# A minibinder against Vibrio HmrR

The target is the HTH-type transcriptional regulator HmrR from Vibrio: MRIGELCRQAGVSKELVRHYESLGLISSSSVQAGSRVYREFNKQALNRLYLIQKAKNMGLTLKQIKPLLDAFLNYDMSDTEAISILLKQSERMDEIIQQAQDVKNLIQDQIDKIEGKVDRHCENHKYLFPRSEQAE

The starting design is a helical minibinder of 70 residues: PSVFDFVLDAARRYFEEMLREAGNDDFDDIYDDFLERFARIRDDDDDDDAEEAAYRLLLRFLARLGRAAQ

Modelled complex:
């Protein structure tokens, strides 16, 4: 399919498609039609766009998405290599989860200081499981 | 050229210049976000507010690139 149909089906602009192509996230082939050469995209390009959109909706960056696309949709990659990439991305997600938890703990610590006037020696693990604040 | 054409061209040229000068992977995500938001603004039925929104988006994009280049 040509870029116009790809954009219509995926719900994205031509500028975004060209950006992803320049990053190697999607690809096209050149097709001769008389004296003109057109860029043609296949179903794989469309599937890649759908996965990119889905991953972005989950809050992932293009930097995080690129290795996932390679692991999911690169048919020349061995299963062992794909699993290794996926495990590495899972570990990166664990780091993001930990950072988010650390921010929650700091917020809770400040709340506790305001409400309880607590004199503490900065033990953040104490704020991870506030029994009285887990209702609702 | 329209305000939309100006904004899009300015963003592309500045992005390409920043890539050439710094080569920072974060620029790709910043430009991705700009392109998505710009497309939605361009497709909006409210033309008067859309041109102002496009210009404000350009300014935010330039600021984000500048911070990422440091």
């Amino acid at each position: 399919m040509r870029i116009g149909e790809l954009c219509r089906q995926a719900g994205v602009s031509k500028e975004l498609v060209r950006h992803y192509e320049s990053l190697g996230l999607i690809s096209s082939s050149s097709v001769q039609a008389g004296s003109r050469v057109y860029r043609e995209f296949n179903k794989q390009a469309l599937n890649r766009l759908y996965l990119i959109q889905k991953a972005k909706n989950m809050g992932l960056t293009l930097k995080q998405i690129k290795p996932l696309l390679d692991a999911f949709l690169n048919y020349d990659m061995s299963d062992t290599e794909a699993i290794s990439i996926l495990l590495k991305q899972s570990e990166r997600m664990d780091e993001i989860i930990q950072q988010a938890q650390d921010v929650k703990n700091l917020i809770q610590d400040q709340i506790d200081k305001i409400e309880g006037k607590v004199d503490r020696h900065c033990e953040n693990h104490k704020y991870l499981f506030p029994r009285s604040e887990q209702a609702e | 050229p329209s305000v939309f054409d100006f904004v899009l061209d300015a963003a592309r040229r500045y992005f390409e210049e920043m890539l050439r000068e710094a080569g920072n992977d974060d620029f790709d995500d910043i430009y991705d976000d700009f392109l998505e938001r710009f497309a939605r603004i361009r497709d909006d039925d409210d033309d008067d507010d859309a041109e102002e929104a496009a210009y404000r988006l350009l300014l935010r994009f330039l600021a984000r690139l500048g911070r990422a280049a440091q």

The site on HmrR is mostly helical. Its helices supply the acidic Glu15, the basic Lys56 and Lys63, the rings of His19 and Tyr20, and the nonpolar Leu16, Leu23 and Leu62, while loops add Ser13 and Thr61.

All structures and binding effects described here come from computation, not from measurement. Each variant is built on and compared with the parent sequence, meaning the best design up to that point.

## Binder helices 1 and 2

Bearing the substitutions Phe15 to Leu in helix 1 and Asp32 to Asn in helix 2, the binder is predicted to bind the target less strongly. Neither this variant nor the starting design can be placed reliably on HmrR, so contacts offer no explanation. The effects of losing a ring and losing a charge cannot be separated, and both substitutions are dropped.

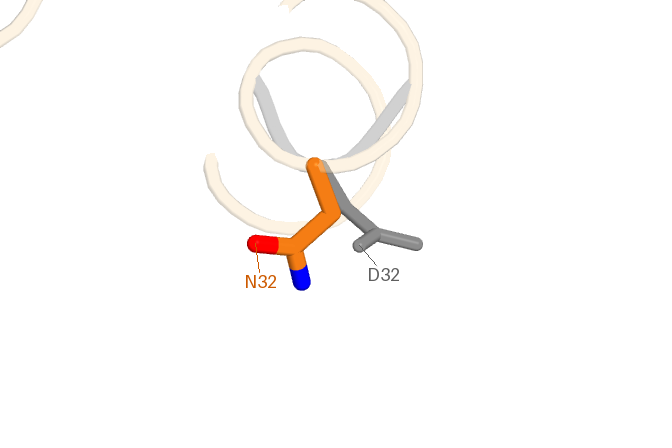
Binder Asp32 to Asn, with the parent overlaid on the variant's pose; close-ups show the old side chain in gray, the new in orange and target residues in blue, though none is near enough here. In every panel, a dashed line is a polar contact in that particular model; some don't hold up in repeat predictions, and the text doesn't count them.

As for Leu35 to Tyr in helix 2, the binder ends up with worse predicted binding. An aliphatic side chain gives way to a larger ring with a polar tip. The binding geometry remains uncertain, leaving the cause open, and Leu35 stays.

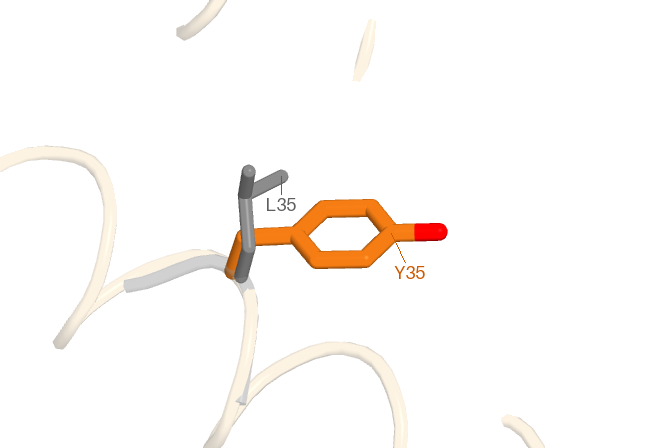
Binder Leu35 to Tyr, with the parent overlaid on the variant's pose and no target residue in range.

After Arg42 to Asp, also in helix 2, the binder is expected to bind more loosely. The substitution reverses a charge just ahead of a run of aspartates. Repulsion within the binder is one possible cost, but there is no dependable model of the complex to support a reason. Arg42 is retained.

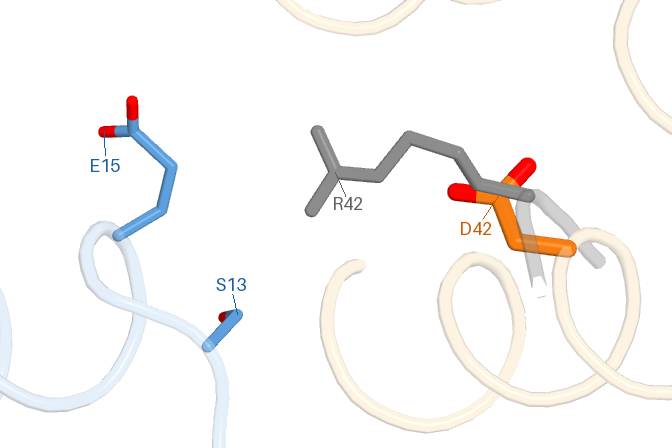
Binder Arg42 to Asp, with target Ser13 and Glu15.

Following Glu36 to Pro, the modelled complex is less stable. Again no contacts can be assigned with confidence. Proline lacks the backbone NH that a helix uses for hydrogen bonding, so it may distort helix 2. The starting design remains the parent sequence.

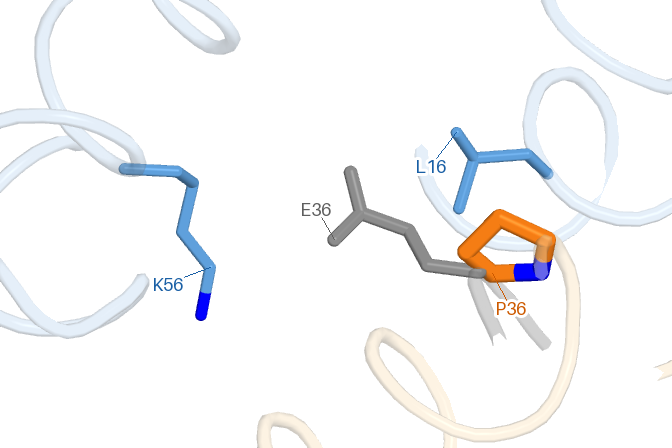
Binder Glu36 to Pro, with target Leu16 and Lys56.

## The first turns of binder helix 2

Predicted engagement of the target by the Asp28 to Asn variant intensifies. The binder now takes up a well-defined position, in which Asn28 makes a backbone hydrogen bond with target His19 and rests against both His19 and Leu23. Asp and Asn are nearly the same size, which suggests that a neutral amide is easier than a carboxylate to shield from water beside a leucine. This variant becomes the parent sequence.

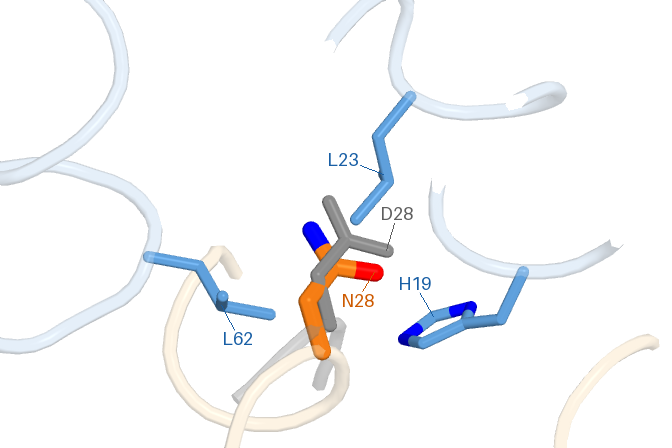
Binder Asp28 to Asn, with target His19, Leu23 and Leu62.

As a result of Asn28 to Ala, computed affinity decreases. The defined arrangement around target His19 and Leu23 is lost. Alanine is also neutral, so removing the original charge appears insufficient: the position probably needs the reach or polarity of the amide as well. Asn28 stays.

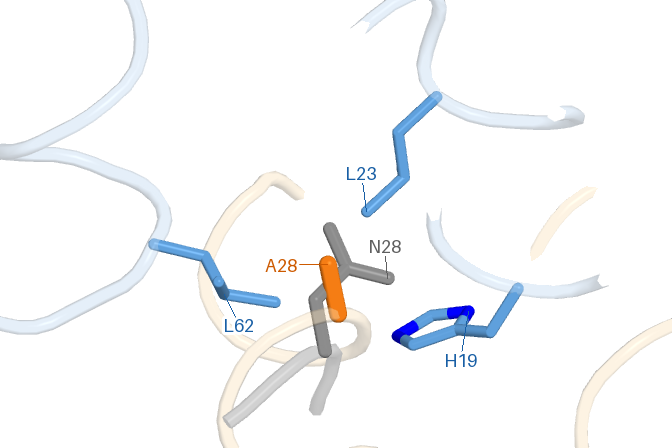
Binder Asn28 to Ala, with target His19, Leu23 and Leu62.

Bearing Asp25 to Glu and Asn28 to Leu, the binder is predicted to bind far less strongly. In the parent sequence, Asp25 lies against target Lys63 and forms a salt bridge with it, while Asn28 meets His19 and Leu23. The variant has no reliable placement. A longer acid may misalign the salt bridge, or leucine may fit poorly where the amide sits. Neither can be blamed alone, and neither is kept.

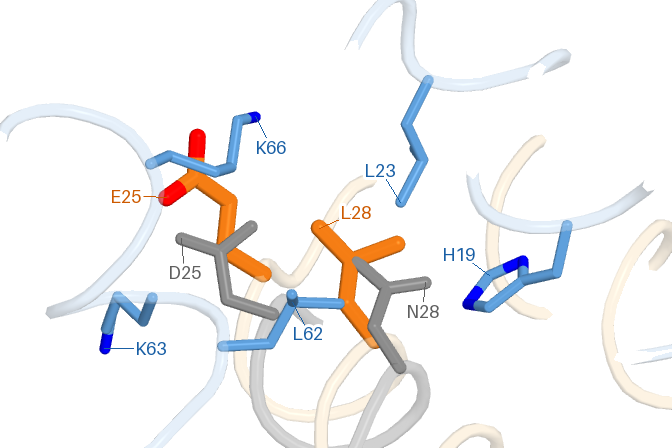
Binder Asn28 to Leu and Asp25 to Glu, with target His19, Leu23, Leu62, Lys63 and Lys66.

As for Tyr31 to Phe, the binder ends up binding worse in the prediction. Tyr31 leans on target His19, and without its hydroxyl the binder no longer settles clearly on the site. No hydrogen bond from that hydroxyl to the target is evident, so the contacts do not explain why the ring alone falls short. Tyr31 is retained.

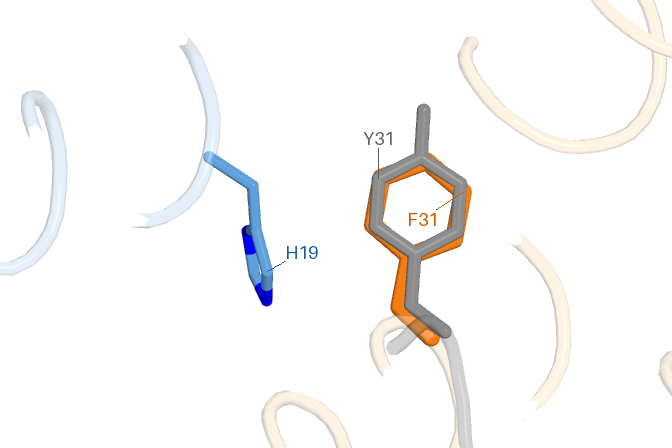
Binder Tyr31 to Phe, with target His19.

## The middle of binder helix 2

After Asp32 to Ala, the binder is expected to bind tighter. Asp32 has a hydrogen bond to target Tyr20 and a salt bridge to Lys56, and it presses against both of these and target Leu62. Ala32 only grazes those residues, along with Leu16 and His19.

Giving up polar bonds can pay when the charged group must shed water to make them. In this partly nonpolar patch, the aspartate plausibly costs more than its bonds return, whereas a methyl group fits easily and also favors the helix. Ala32 joins Asn28 in the parent sequence.

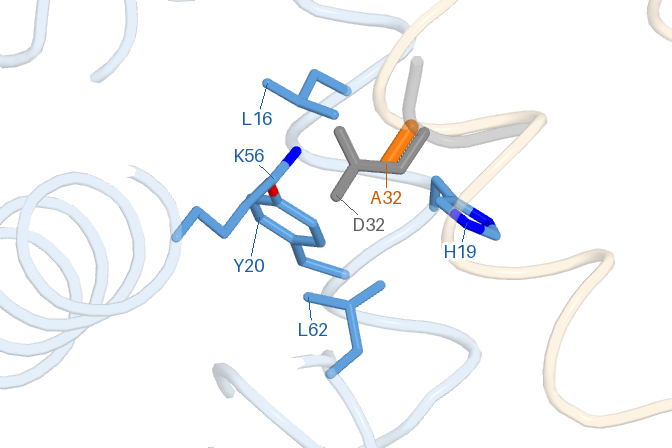
Binder Asp32 to Ala, with target Leu16, His19, Tyr20, Lys56 and Leu62.

Following Ala32 to Leu, the complex is predicted to be much less stable. Alanine's light contacts might suggest room to fill, yet the leucine variant has no trustworthy docking geometry. The likely reading is that helix 2 passes too close to the target here for a bulky side chain, even a hydrophobic one. Ala32 stays.

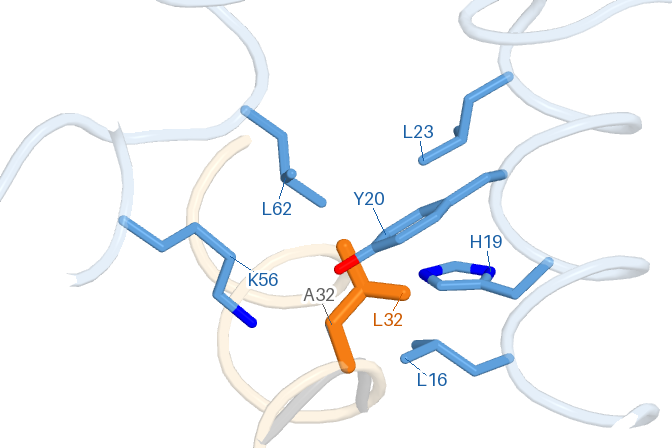
Binder Ala32 to Leu, overlaid on the parent's pose, with target Leu16, His19, Tyr20, Leu23, Lys56 and Leu62.

## The binder surface around the interface

Modelled engagement of the target by the Arg37 to Glu variant strengthens. Neither side chain at this helix 2 position keeps a lasting contact with HmrR, so direct interactions do not account for the gain. An effect on the binder's own charge distribution is possible. Glu37 is carried forward.

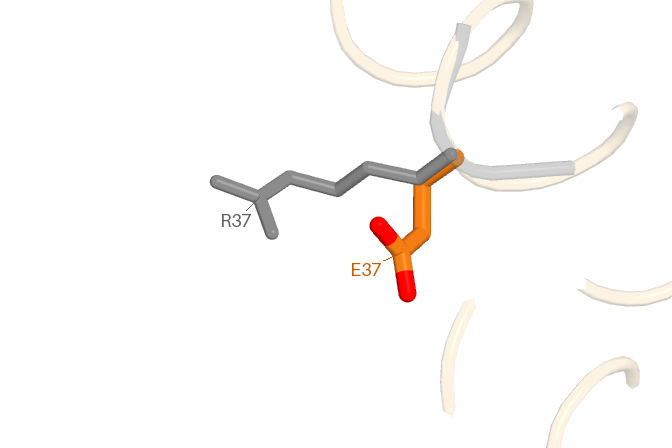
Binder Arg37 to Glu, with no target residue close enough to draw.

As a result of Glu52 to Arg and Leu62 to Arg, both in binder helix 3, predicted affinity increases. Neither position touches the target consistently, before or after, and the contacts leave the result unexplained. The pair makes the binder less negative, whereas Glu37 makes it more so, which argues against a simple rule about net charge. Both arginines enter the parent sequence, their separate contributions unknown.

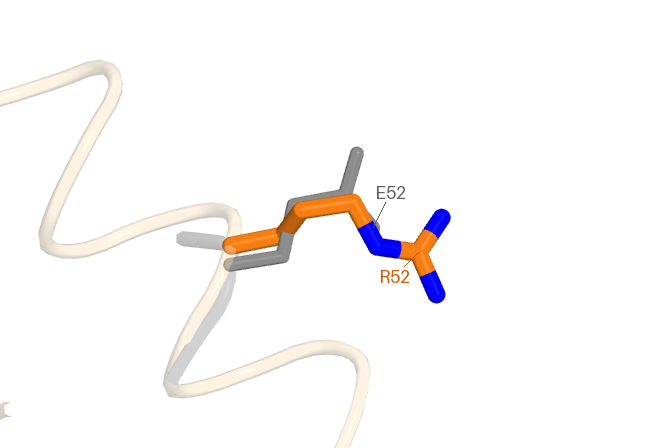
Binder Glu52 to Arg, with no target residue in range.

## The face toward target Glu15 and His19

Bearing Ala32 to Gly and Arg42 to Ile in helix 2, the binder is computed to bind less strongly. Gly32 still brushes target Leu16, His19 and Lys56 but no longer reaches Tyr20 or Leu62. Ile42 gives up the salt bridge that Arg42 makes with target Glu15. A new salt bridge between binder Glu36 and target Lys56 evidently does not compensate. The lost charge pair, the missing methyl group and glycine's flexibility could each contribute, and the parent sequence is unchanged.

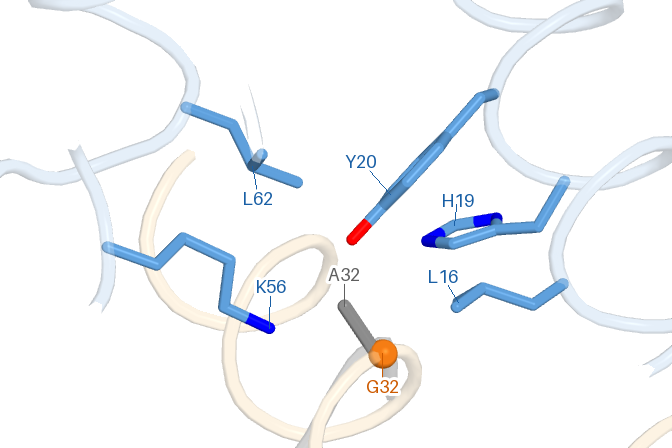
Binder Ala32 to Gly, with target Leu16, His19, Tyr20, Lys56 and Leu62.

As for Phe15 to Tyr in helix 1, the binder is predicted to bind about as well as before. Either ring lies against target His19, and the added hydroxyl seems to offer no net benefit. Binder Asn28 loses its packing against His19 in this variant without an evident overall penalty. Phe15 remains.

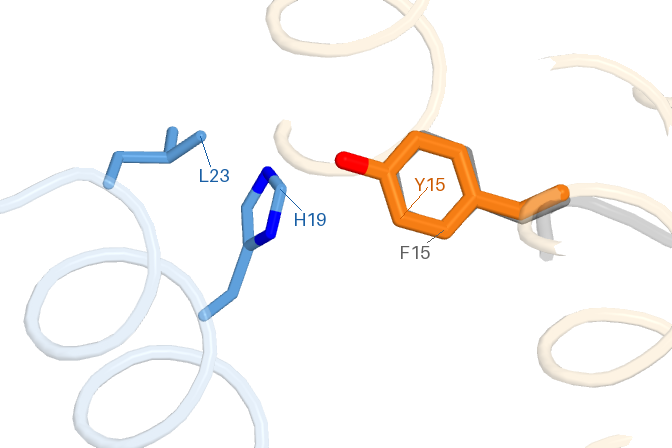
Binder Phe15 to Tyr, with target His19 and Leu23.

## Binder helix 3

After Asp47 to Arg, the binder is expected to bind as before. Neither residue has a persistent partner on the target, which is consistent with a position that tolerates either charge. The substitution is not adopted.

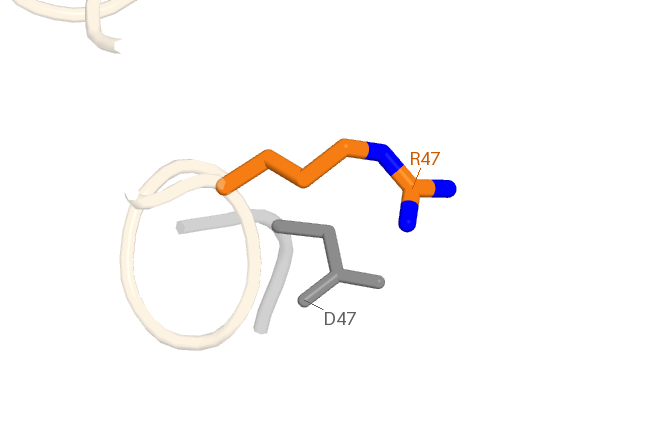
Binder Asp47 to Arg, with no target residue near enough to show.

Following Arg56 to Ala in the binder, the modelled complex is about equally stable. The arginine makes no sustained contact with HmrR, so trimming it to a methyl group apparently takes nothing from the interface. The parent sequence keeps Arg56.

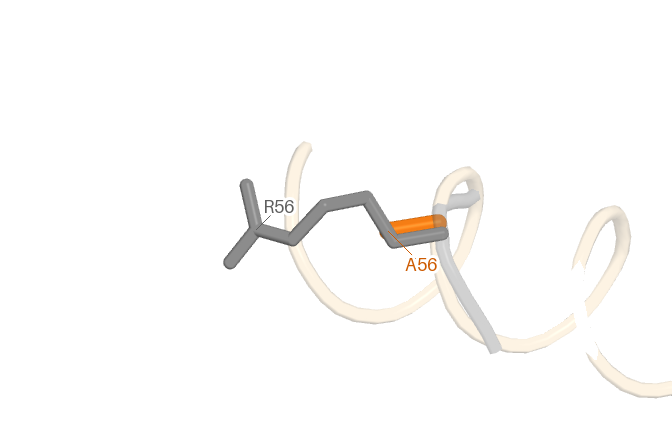
Binder Arg56 to Ala, with no target residue in range.

## Where binder helices 1 and 2 meet the target

Predicted engagement of the target by the variant with Leu8 to Val and Asn28 to Phe wanes sharply. In the parent sequence, Leu8 in helix 1 rests on target Glu15, and Asn28 sits against His19 and Leu23. The variant cannot be positioned reliably. Valine may be too short to reach, and phenylalanine may be too large for the space. Trouble at position 28 would agree with the other replacements of Asn28, but this pair does not isolate it. Both are dropped.

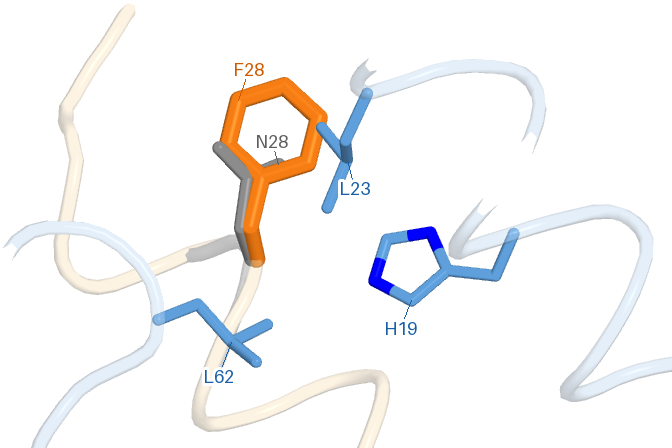
Binder Asn28 to Phe, overlaid on the parent's pose, with target His19, Leu23 and Leu62.

As a result of Phe15 to Leu and Tyr31 to Leu, computed affinity decreases greatly. Both aromatic rings contact target His19 in the parent sequence, one from each helix, and with leucines in their place no clear binding mode remains. Flat rings probably cradle the histidine in a way that branched aliphatic groups cannot, although each substitution's share of the loss is unknown. Neither is carried forward.

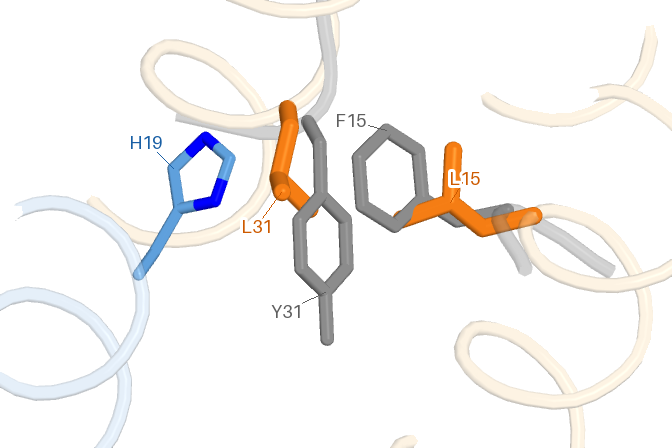
Binder Tyr31 to Leu and Phe15 to Leu, overlaid on the parent's pose, with target His19.

## The whole interface

The best design overall carries Asp28 to Asn, Asp32 to Ala, Arg37 to Glu, Glu52 to Arg and Leu62 to Arg. It is predicted to bind far better than the starting design, and its interface is modelled with confidence.

Its sequence is: PSVFDFVLDAARRYFEEMLREAGNDDFNDIYADFLEEFARIRDDDDDDDAERAAYRLLLRFRARLGRAAQ

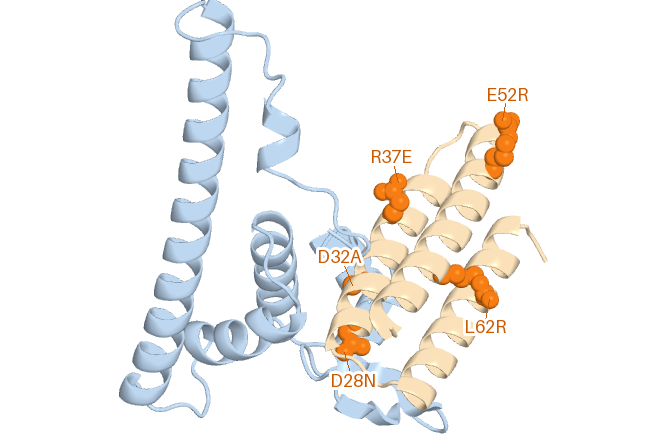
The final complex, with the target in pale blue, the binder in pale orange and the side chains that differ from the start as orange spheres.

The predictions favor a binder that surrounds target His19. Binder position 15 suits an aromatic ring, either Phe or Tyr, while position 31 prefers Tyr. Position 28 does best with the compact, neutral amide of Asn, which contacts His19 and Leu23. One helical turn along, position 32 favors Ala, small and nonpolar, facing target Leu16, Tyr20 and Leu62.

Complementary charges border this center in the final model. Binder Asp25 pairs with target Lys63, binder Asp33 with target Lys56, and binder Arg42 with target Glu15. Binder Asp29 lies against target Thr61 and Leu62 and hydrogen bonds to the latter's backbone. Further packing comes from binder Leu8 on target Glu15, binder Leu35 on target Glu15, Leu16 and His19, and binder Glu36 on target Leu16. No variant alters Asp29 or Asp33, so their roles rest on the modelled structure alone. Away from the contact surface, the predictions favor Glu37 and the Arg52 and Arg62 pair, for reasons that remain unclear.

The predictions disfavor Asp or Ala at binder position 28, Asp or Leu at 32, and Phe at 31. Paired substitutions also caution against large hydrophobic residues at 28 and against removing both rings beside target His19. Tyr35, Pro36 and Asp42 are disfavored too, though they are tested only in the starting design.